A tyrosine on a surface loop marks this site on the target, a bacterial HpcH/HpaI aldolase/citrate lyase domain-containing protein. The binder is a 65-residue helical minibinder. All structures and outcomes here are model predictions, untested by experiment.

Target sequence: MAAQGLLRARLGRGQALRGLFVGIPSPALIEMAGHAGFDFVVIDNEHGPASLETTEHLLRAAGSVGLAAIVRASGVEQREILRILDLGPAGIQIPQVNTAEQARDLVRFTHFPPEGMRGVAFSTRAAGFGFHGGAEYMQRVDSELQVVAHIETAEALANLDTLLAVDGIDIWFIGPTDLSVSLGYPGQPAHPAVRQAIDDALERIRRAGRIAGLMVTSADDWHTCAQLGARYITFPITMLLGAAMRQLLDKLSTP

Starting binder: STPAEDRRKAEEALAKVAAMAESGKNNHKEIQAELMRLTDKQRDAFVPLFFKYIDENAARHKQQQ

The two are predicted to dock like this:
Amino acid sequence: MAAQGLLRARLGRGQALRGLFVGIPSPALIEMAGHAGFDFVVIDNEHGPASLETTEHLLRAAGSVGLAAIVRASGVEQREILRILDLGPAGIQIPQVNTAEQARDLVRFTHFPPEGMRGVAFSTRAAGFGFHGGAEYMQRVDSELQVVAHIETAEALANLDTLLAVDGIDIWFIGPTDLSVSLGYPGQPAHPAVRQAIDDALERIRRAGRIAGLMVTSADDWHTCAQLGARYITFPITMLLGAAMRQLLDKLSTP
Amino acid sequence: STPAEDRRKAEEALAKVAAMAESGKNNHKEIQAELMRLTDKQRDAFVPLFFKYIDENAARHKQQQ
Repeated sequence: MAAQGLLRARLGRGQALRGLFVGIPSPALIEMAGHAGFDFVVIDNEHGPASLETTEHLLRAAGSVGLAAIVRASGVEQREILRILDLGPAGIQIPQVNTAEQARDLVRFTHFPPEGMRGVAFSTRAAGFGFHGGAEYMQRVDSELQVVAHIETAEALANLDTLLAVDGIDIWFIGPTDLSVSLGYPGQPAHPAVRQAIDDALERIRRAGRIAGLMVTSADDWHTCAQLGARYITFPITMLLGAAMRQLLDKLSTP
Repeated sequence: STPAEDRRKAEEALAKVAAMAESGKNNHKEIQAELMRLTDKQRDAFVPLFFKYIDENAARHKQQQ
């Protein structure tokens, strides 16, 4: 619970955070991320294999080390969003938000009445299994929960100002790989045209007074994107582990 | 192709993309298909036009608020 409030407060103060994207559903990897000193993790239910029950255990692992955990869902889907939110994550991250109508639906599905239509239950893990329910819980969750929406299509870029005007979405996350496909440079997130689109979106999100995020694959990119205004920045764990494994094996194969 | 032809094709694509984006419907697949029809040179010509359109669209929406 304290980790949720710290995440919003740190982002509100303009701190660029160090997140780890964990596509492998391993409680041990989540605990390691906390011990290493990452500021938050993203648990992936879009392309990752975790069930809701597994996701609950991953959230417990994050809680054990005081680590804020965001869960990425598969889309703007009311039932999926509700079931994830009732597990008690620090936030939820939604891919493919292209229109203001989709952004408004996302707000409706993530906020309790009267601000939205999130279903109310107090027996859930989010409410401490009944120990922390009631109106105070509902107000605290609506004030602390991080709602993250992806900007990863040409259509989302074209609608960016109307998307950014929607209240109730806390972080706008640029998906460089998907954006590259959408712009017609498939698999080329480093293409100059795609890089220009990313940099322009970061500046527009910053000028709108909103929080931007994205995934990076190097420390240099982290610093560059942070200087452009990104604050919610993730690094993929599989790339980190893969690089370490290859570096070790390269050293073991030469005299 | 010539730079003038590439620019013309980019302008045609922009008109279609803008119309689809302004419809209020989720047309991301159709927009992606339009951009994939362009050559690399045409797509490179499209990108600066698209950012100019985004700037103009932003100004228009601020006036409507």

That tyrosine is the target's Tyr185. Every edit is to the binder, and each variant is made from and compared with the baseline, the best design so far.

## Variant 1: Phe50Met and Ala58Arg

Q: In the binder's third helix, Phe50 rests on the target's Ala154, Leu157 and Ala158, and Ala58 on Asp161. What do Phe50Met and Ala58Arg do together?

A: Predicted affinity falls sharply. Met50 keeps only Leu157. Arg58 forms a salt bridge with Asp161 but sits near the target's like-charged Arg204, and several contacts elsewhere vanish. Lost ring packing or charge repulsion could be responsible.

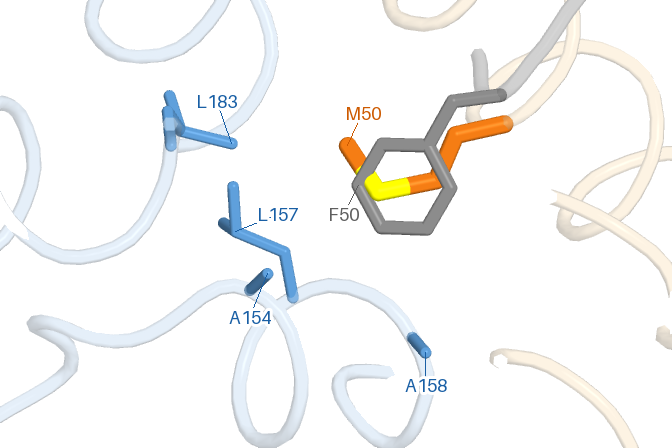
Phe50Met near Ala154, Leu157, Ala158 and Leu183, with the old side chain gray, the new one orange and target residues blue. The close-ups each come from a single predicted structure, whose polar contacts are dashed; the description keeps to bonds found in a majority of the models.

## Variant 2: Ala21His and Ile54Pro

Q: Ala21, in the first helix, grazes the target's Glu155, Ala158 and Asn159, while Ile54, in the third, lies against Leu157 and Arg204. How does Ala21His with Ile54Pro fare?

A: The pair is predicted to weaken binding greatly, and no reliable bound arrangement emerges. Proline may disrupt the helix, histidine may crowd the target, or both.

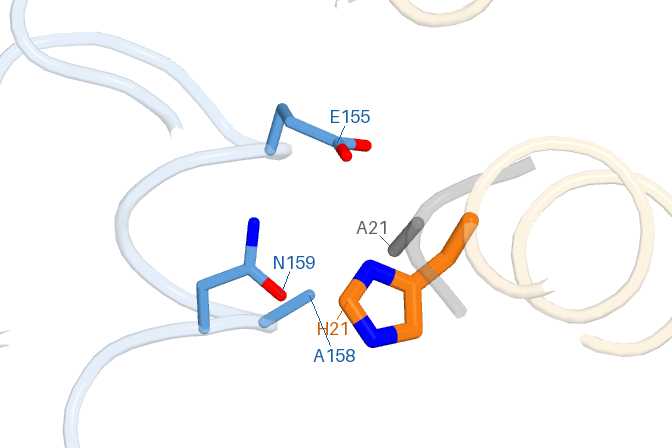
Ala21His beside the target's Glu155, Ala158 and Asn159.

## Variant 3: Met20Phe and Lys25Phe

Q: Met20, in the first helix, brushes the target's Glu155, and Lys25, in the following loop, brushes Thr99 and Glu155. What follows from Met20Phe and Lys25Phe?

A: Predicted affinity falls. Both rings remain as marginal to the interface as the residues they replace, so the contacts do not explain the loss.

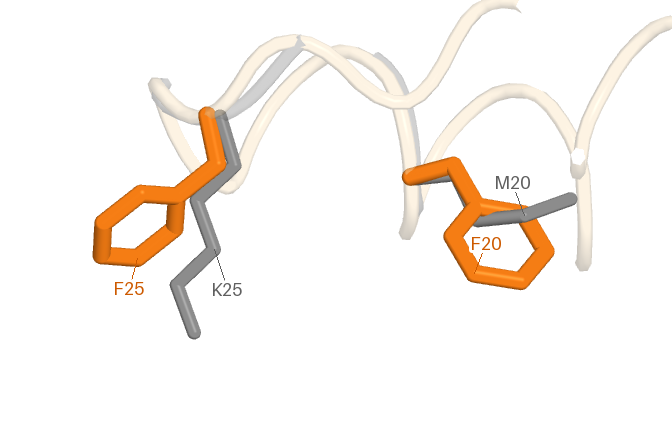
Met20Phe and Lys25Phe, with no target residue close enough to draw.

## Variant 4: Gly24His and Ile54Lys

Q: Loop residue Gly24 only skims the target's Thr99, and Ile54 meets Leu157 and Arg204. What is the effect of Gly24His plus Ile54Lys?

A: These edits are predicted to weaken binding. His24 lightly touches Thr99 and Asn159. Lys54 keeps Leu157 and pairs with Asp200, but brings positive charge near Arg204. That repulsion may outweigh the salt bridge, though losing a flexible glycine could also matter.

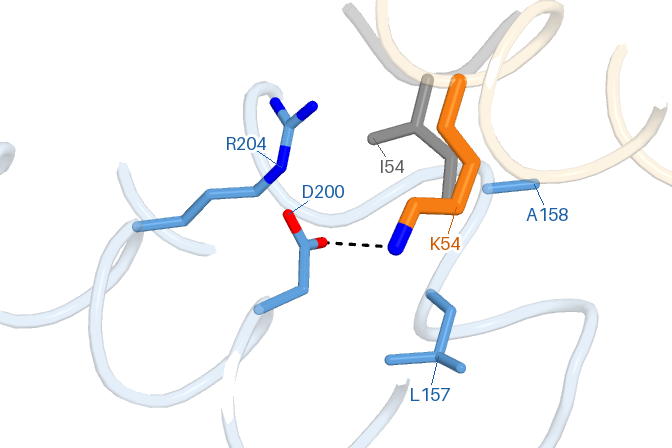
Ile54Lys among the target's Leu157, Ala158, Asp200 and Arg204.

## Variant 5: Ala21Tyr

Q: Ala21 makes glancing contact with the target's Glu155, Ala158 and Asn159. What does Ala21Tyr do alone?

A: Predicted affinity falls steeply, and the binder cannot be placed with confidence. Together with the histidine variant, this suggests that position 21 lacks room for a ring.

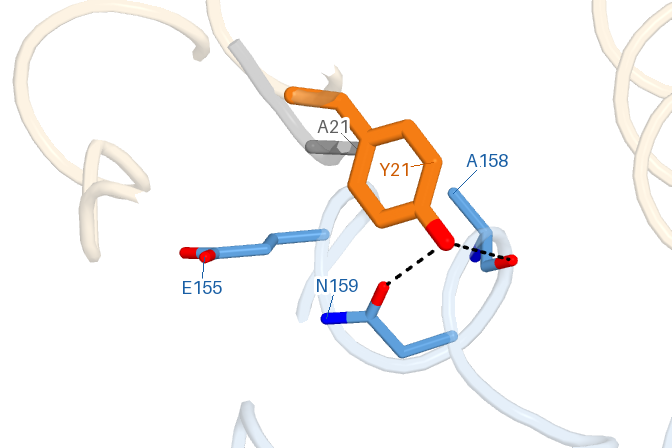
Ala21Tyr beside the target's Glu155, Ala158 and Asn159.

## Variant 6: Val47Met

Q: Val47, in the third helix, sits against the target's Ala193. How does Val47Met compare?

A: It is predicted to strengthen binding and becomes the baseline. Met47 keeps Ala193 and reaches Leu183 and Tyr185, while the binder's His61 gains contact with Asp161. The longer, flexible side chain probably fills a hydrophobic space that valine cannot span.

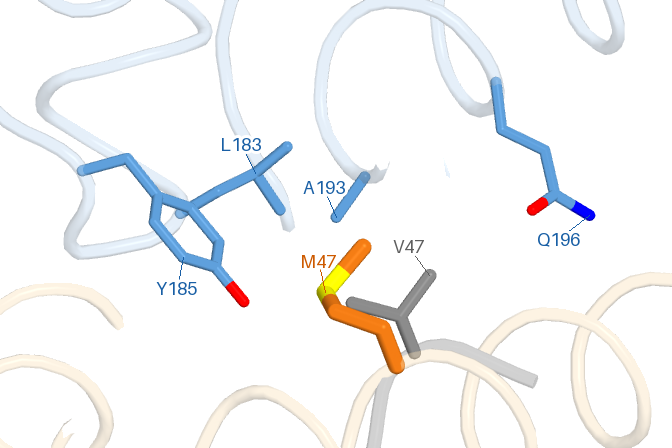
Val47Met with the target's Leu183, Tyr185, Ala193 and Gln196.

## Variant 7: Glu56Gln and His61Phe

Q: In the third helix, Glu56 has no lasting target contact, and His61 lies on Asp161 and Thr162. What happens with Glu56Gln and His61Phe?

A: Predicted affinity rises, and both edits join Met47 in the baseline. Phe61 extends the packing to Ala165, while Gln56 stays clear of the target. Better nonpolar coverage is plausible, but removing a negative charge near an acidic surface may also help, and the edits are not separated.

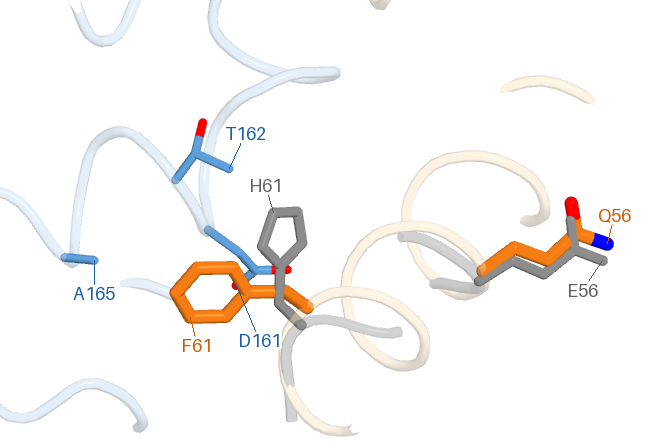
His61Phe and Glu56Gln, shown with the target's Asp161, Thr162 and Ala165.

## Variant 8: Arg43Gly

Q: Arg43, in the third helix, hydrogen-bonds to the backbone of the target's Gly184 and leans on Gly184 and Tyr185. Where does Arg43Gly lead?

A: The edit is predicted to weaken binding severely, leaving no dependable model of the complex. Glycine has no side chain to grip this loop, and it may also loosen the helix.

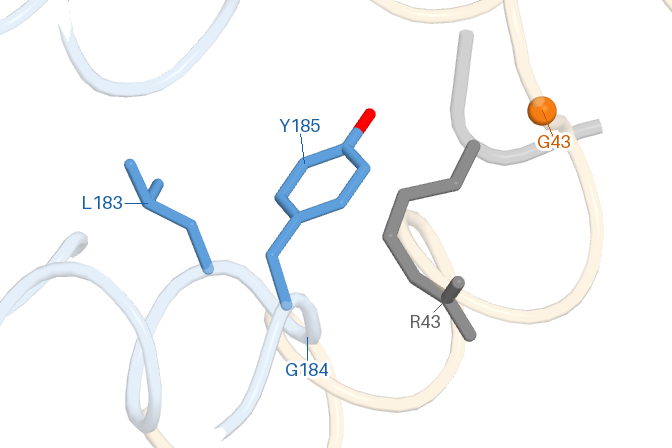
Arg43Gly laid onto the earlier design's pose, near the target's Leu183, Gly184 and Tyr185.

## Variant 9: Asn26Met

Q: Loop residue Asn26 hydrogen-bonds to the target's Asn98 and touches Gln102. What does Asn26Met change?

A: Predicted affinity falls. Met26 retains Gln102 but loses the hydrogen bond. The binder's His28 now bonds to Asn98, apparently without making up the loss, so this polar edge seems to suit an amide better.

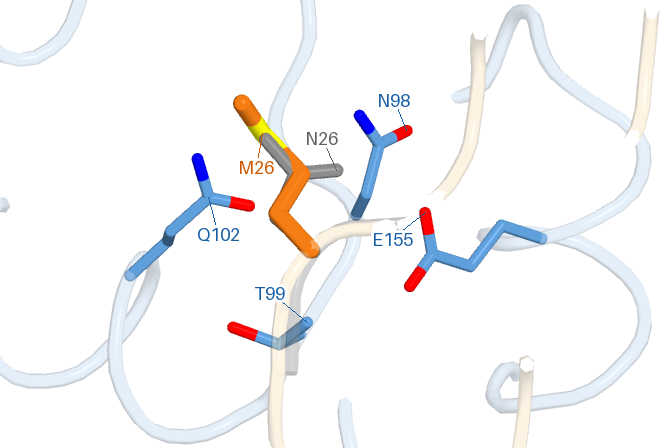
Asn26Met near the target's Asn98, Thr99, Gln102 and Glu155.

## Variant 10: Ile31Thr and Asp55Glu

Q: Ile31, in the second helix, presses on the target's Glu155. Asp55, in the third, forms a salt bridge with Arg204 close to the like-charged Asp200. How do Ile31Thr and Asp55Glu perform?

A: Together they are predicted to weaken binding. Thr31 only grazes Ala154 and Glu155, and Glu55 scarcely meets Arg204. Either the thinner packing or the missing salt bridge could account for this.

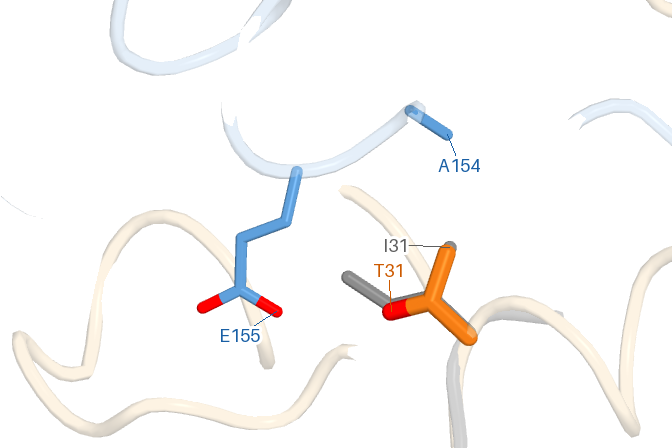
Ile31Thr beside the target's Ala154 and Glu155.

## Variant 11: Phe61Glu

Q: Phe61 covers the target's Asp161, Thr162 and Ala165. What is the result of Phe61Glu?

A: Predicted affinity falls. Glu61 loses Ala165 and makes only faint contact with Asp161 and Thr162. The patch seems to favor a neutral ring over a negative charge next to Asp161.

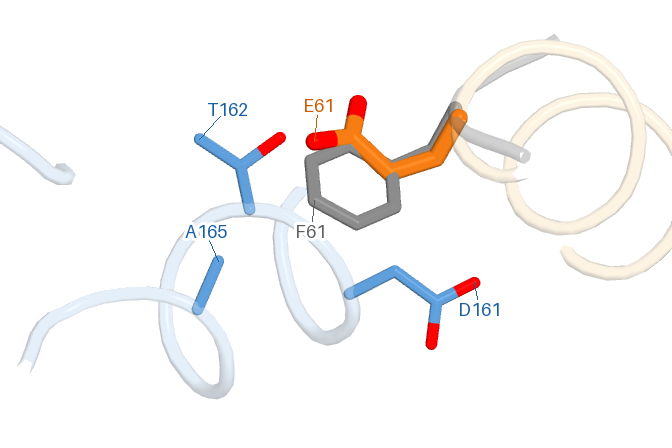
Phe61Glu with the target's Asp161, Thr162 and Ala165.

## Variant 12: Asn27Ala and Leu35Tyr

Q: Loop residue Asn27 makes a backbone hydrogen bond with the target's Glu155, and Leu35, in the second helix, meets Leu183. What comes of Asn27Ala with Leu35Tyr?

A: Predicted affinity falls a long way, and the binder's placement becomes uncertain. Tyrosine may be too large for the space by Leu183. Alanine could keep a backbone bond, but might alter the loop's shape, so neither edit can be singled out.

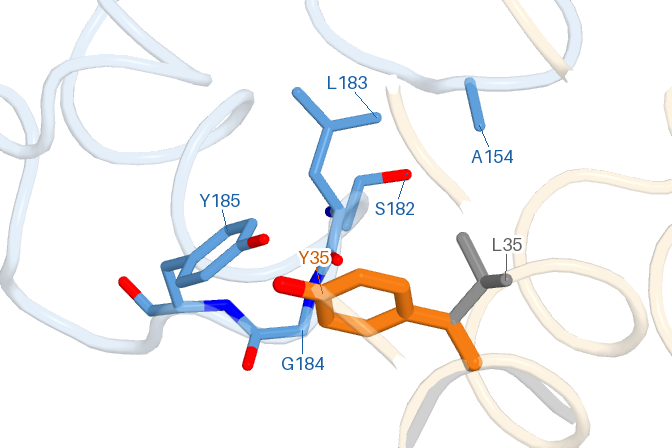
Leu35Tyr laid onto the earlier design's pose, near the target's Ala154, Ser182, Leu183, Gly184 and Tyr185.

## Variant 13: His28Ser

Q: Loop residue His28 hydrogen-bonds to the target's Gln96, touches Thr153 and makes a backbone hydrogen bond with Glu155. How does His28Ser fare?

A: Predicted affinity is essentially unchanged, and the baseline keeps histidine. Ser28 preserves the Thr153 and Glu155 contacts and bonds to Asn98 in place of Gln96, apparently an even trade.

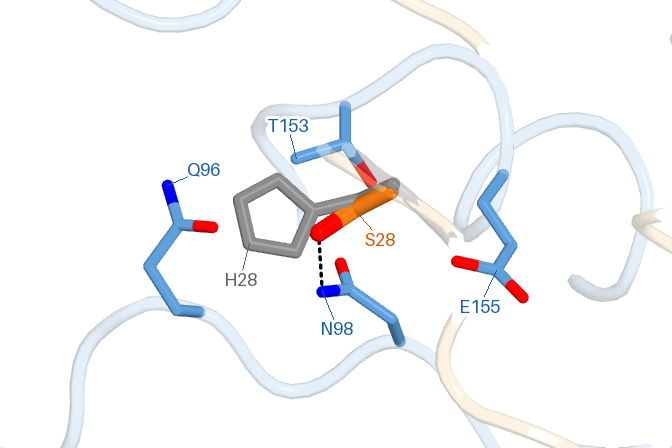
His28Ser among the target's Gln96, Asn98, Thr153 and Glu155.

## Variant 14: Leu35Ile

Q: Leu35 rests against the target's Leu183. What does Leu35Ile do?

A: Predicted affinity holds about level, so leucine stays. Ile35 also meets Leu183, suggesting that either aliphatic shape fits at this size.

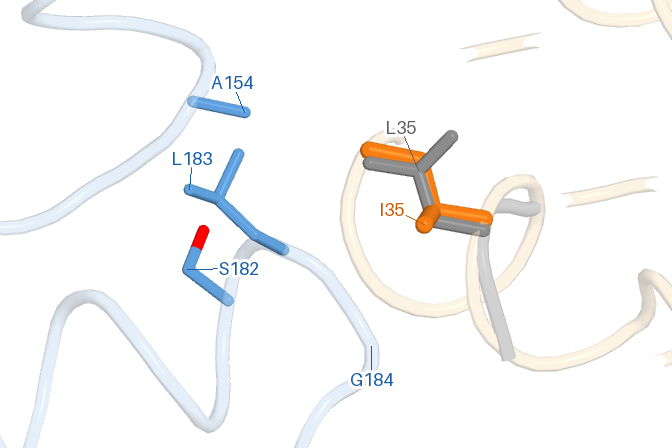
Leu35Ile near the target's Ala154, Ser182, Leu183 and Gly184.

## Variant 15: Asn57Tyr

Q: Asn57, in the third helix, hydrogen-bonds to the backbone of the target's Ala158. What is the effect of Asn57Tyr?

A: It is predicted to strengthen binding and is carried forward. Tyr57 lies against Ala158 and Asn159 and hydrogen-bonds to the latter. Elsewhere in the binder, Ala21 gains a backbone hydrogen bond with Asn159, Ala58 packs against Asp161, and Ile54 loses Arg204. Tyrosine probably suits this partly polar surface by offering both a broad ring and a hydroxyl.

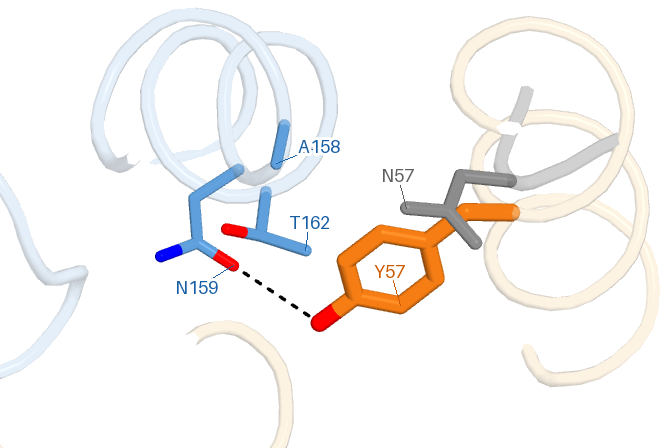
Asn57Tyr beside the target's Ala158, Asn159 and Thr162.

## What the target wants

The best design carries Val47Met, Glu56Gln, His61Phe and Asn57Tyr. Its interface is modelled with confidence, and its predicted affinity is far above that of the starting binder.

Final binder: STPAEDRRKAEEALAKVAAMAESGKNNHKEIQAELMRLTDKQRDAFMPLFFKYIDQYAARFKQQQ

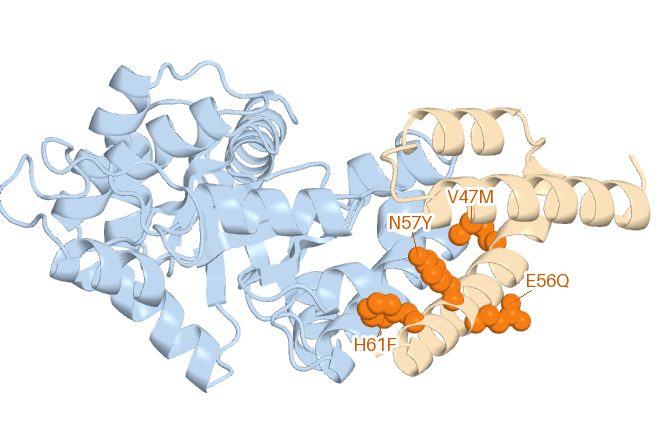
The final complex, with the target pale blue, the binder pale orange and the side chains that differ from the start as orange spheres.

The predictions favor broad packing by the binder's third helix: methionine at 47 against the target's Leu183, Tyr185 and Ala193, tyrosine at 57 over Ala158 and Asn159, and phenylalanine at 61 reaching Ala165. Leucine or isoleucine serves at 35. Phe50, Ile54 and Ile31 also look worth keeping, although each is changed only alongside another edit.

Among the binder's polar residues, the predictions favor Arg43 against the target's Gly184 and Tyr185, and Asn26 bonded to Asn98. Position 28 accepts histidine or serine. The salt bridge from Asp55 to the target's Arg204 may help too, on less direct evidence.

They disfavor a bulky ring at binder position 21, methionine at 26, glycine at 43 and glutamate at 61. Paired edits also suggest caution with tyrosine at 35, proline in the third helix, phenylalanines at 20 and 25, and positive charges near the target's Arg204, even when these form a new salt bridge.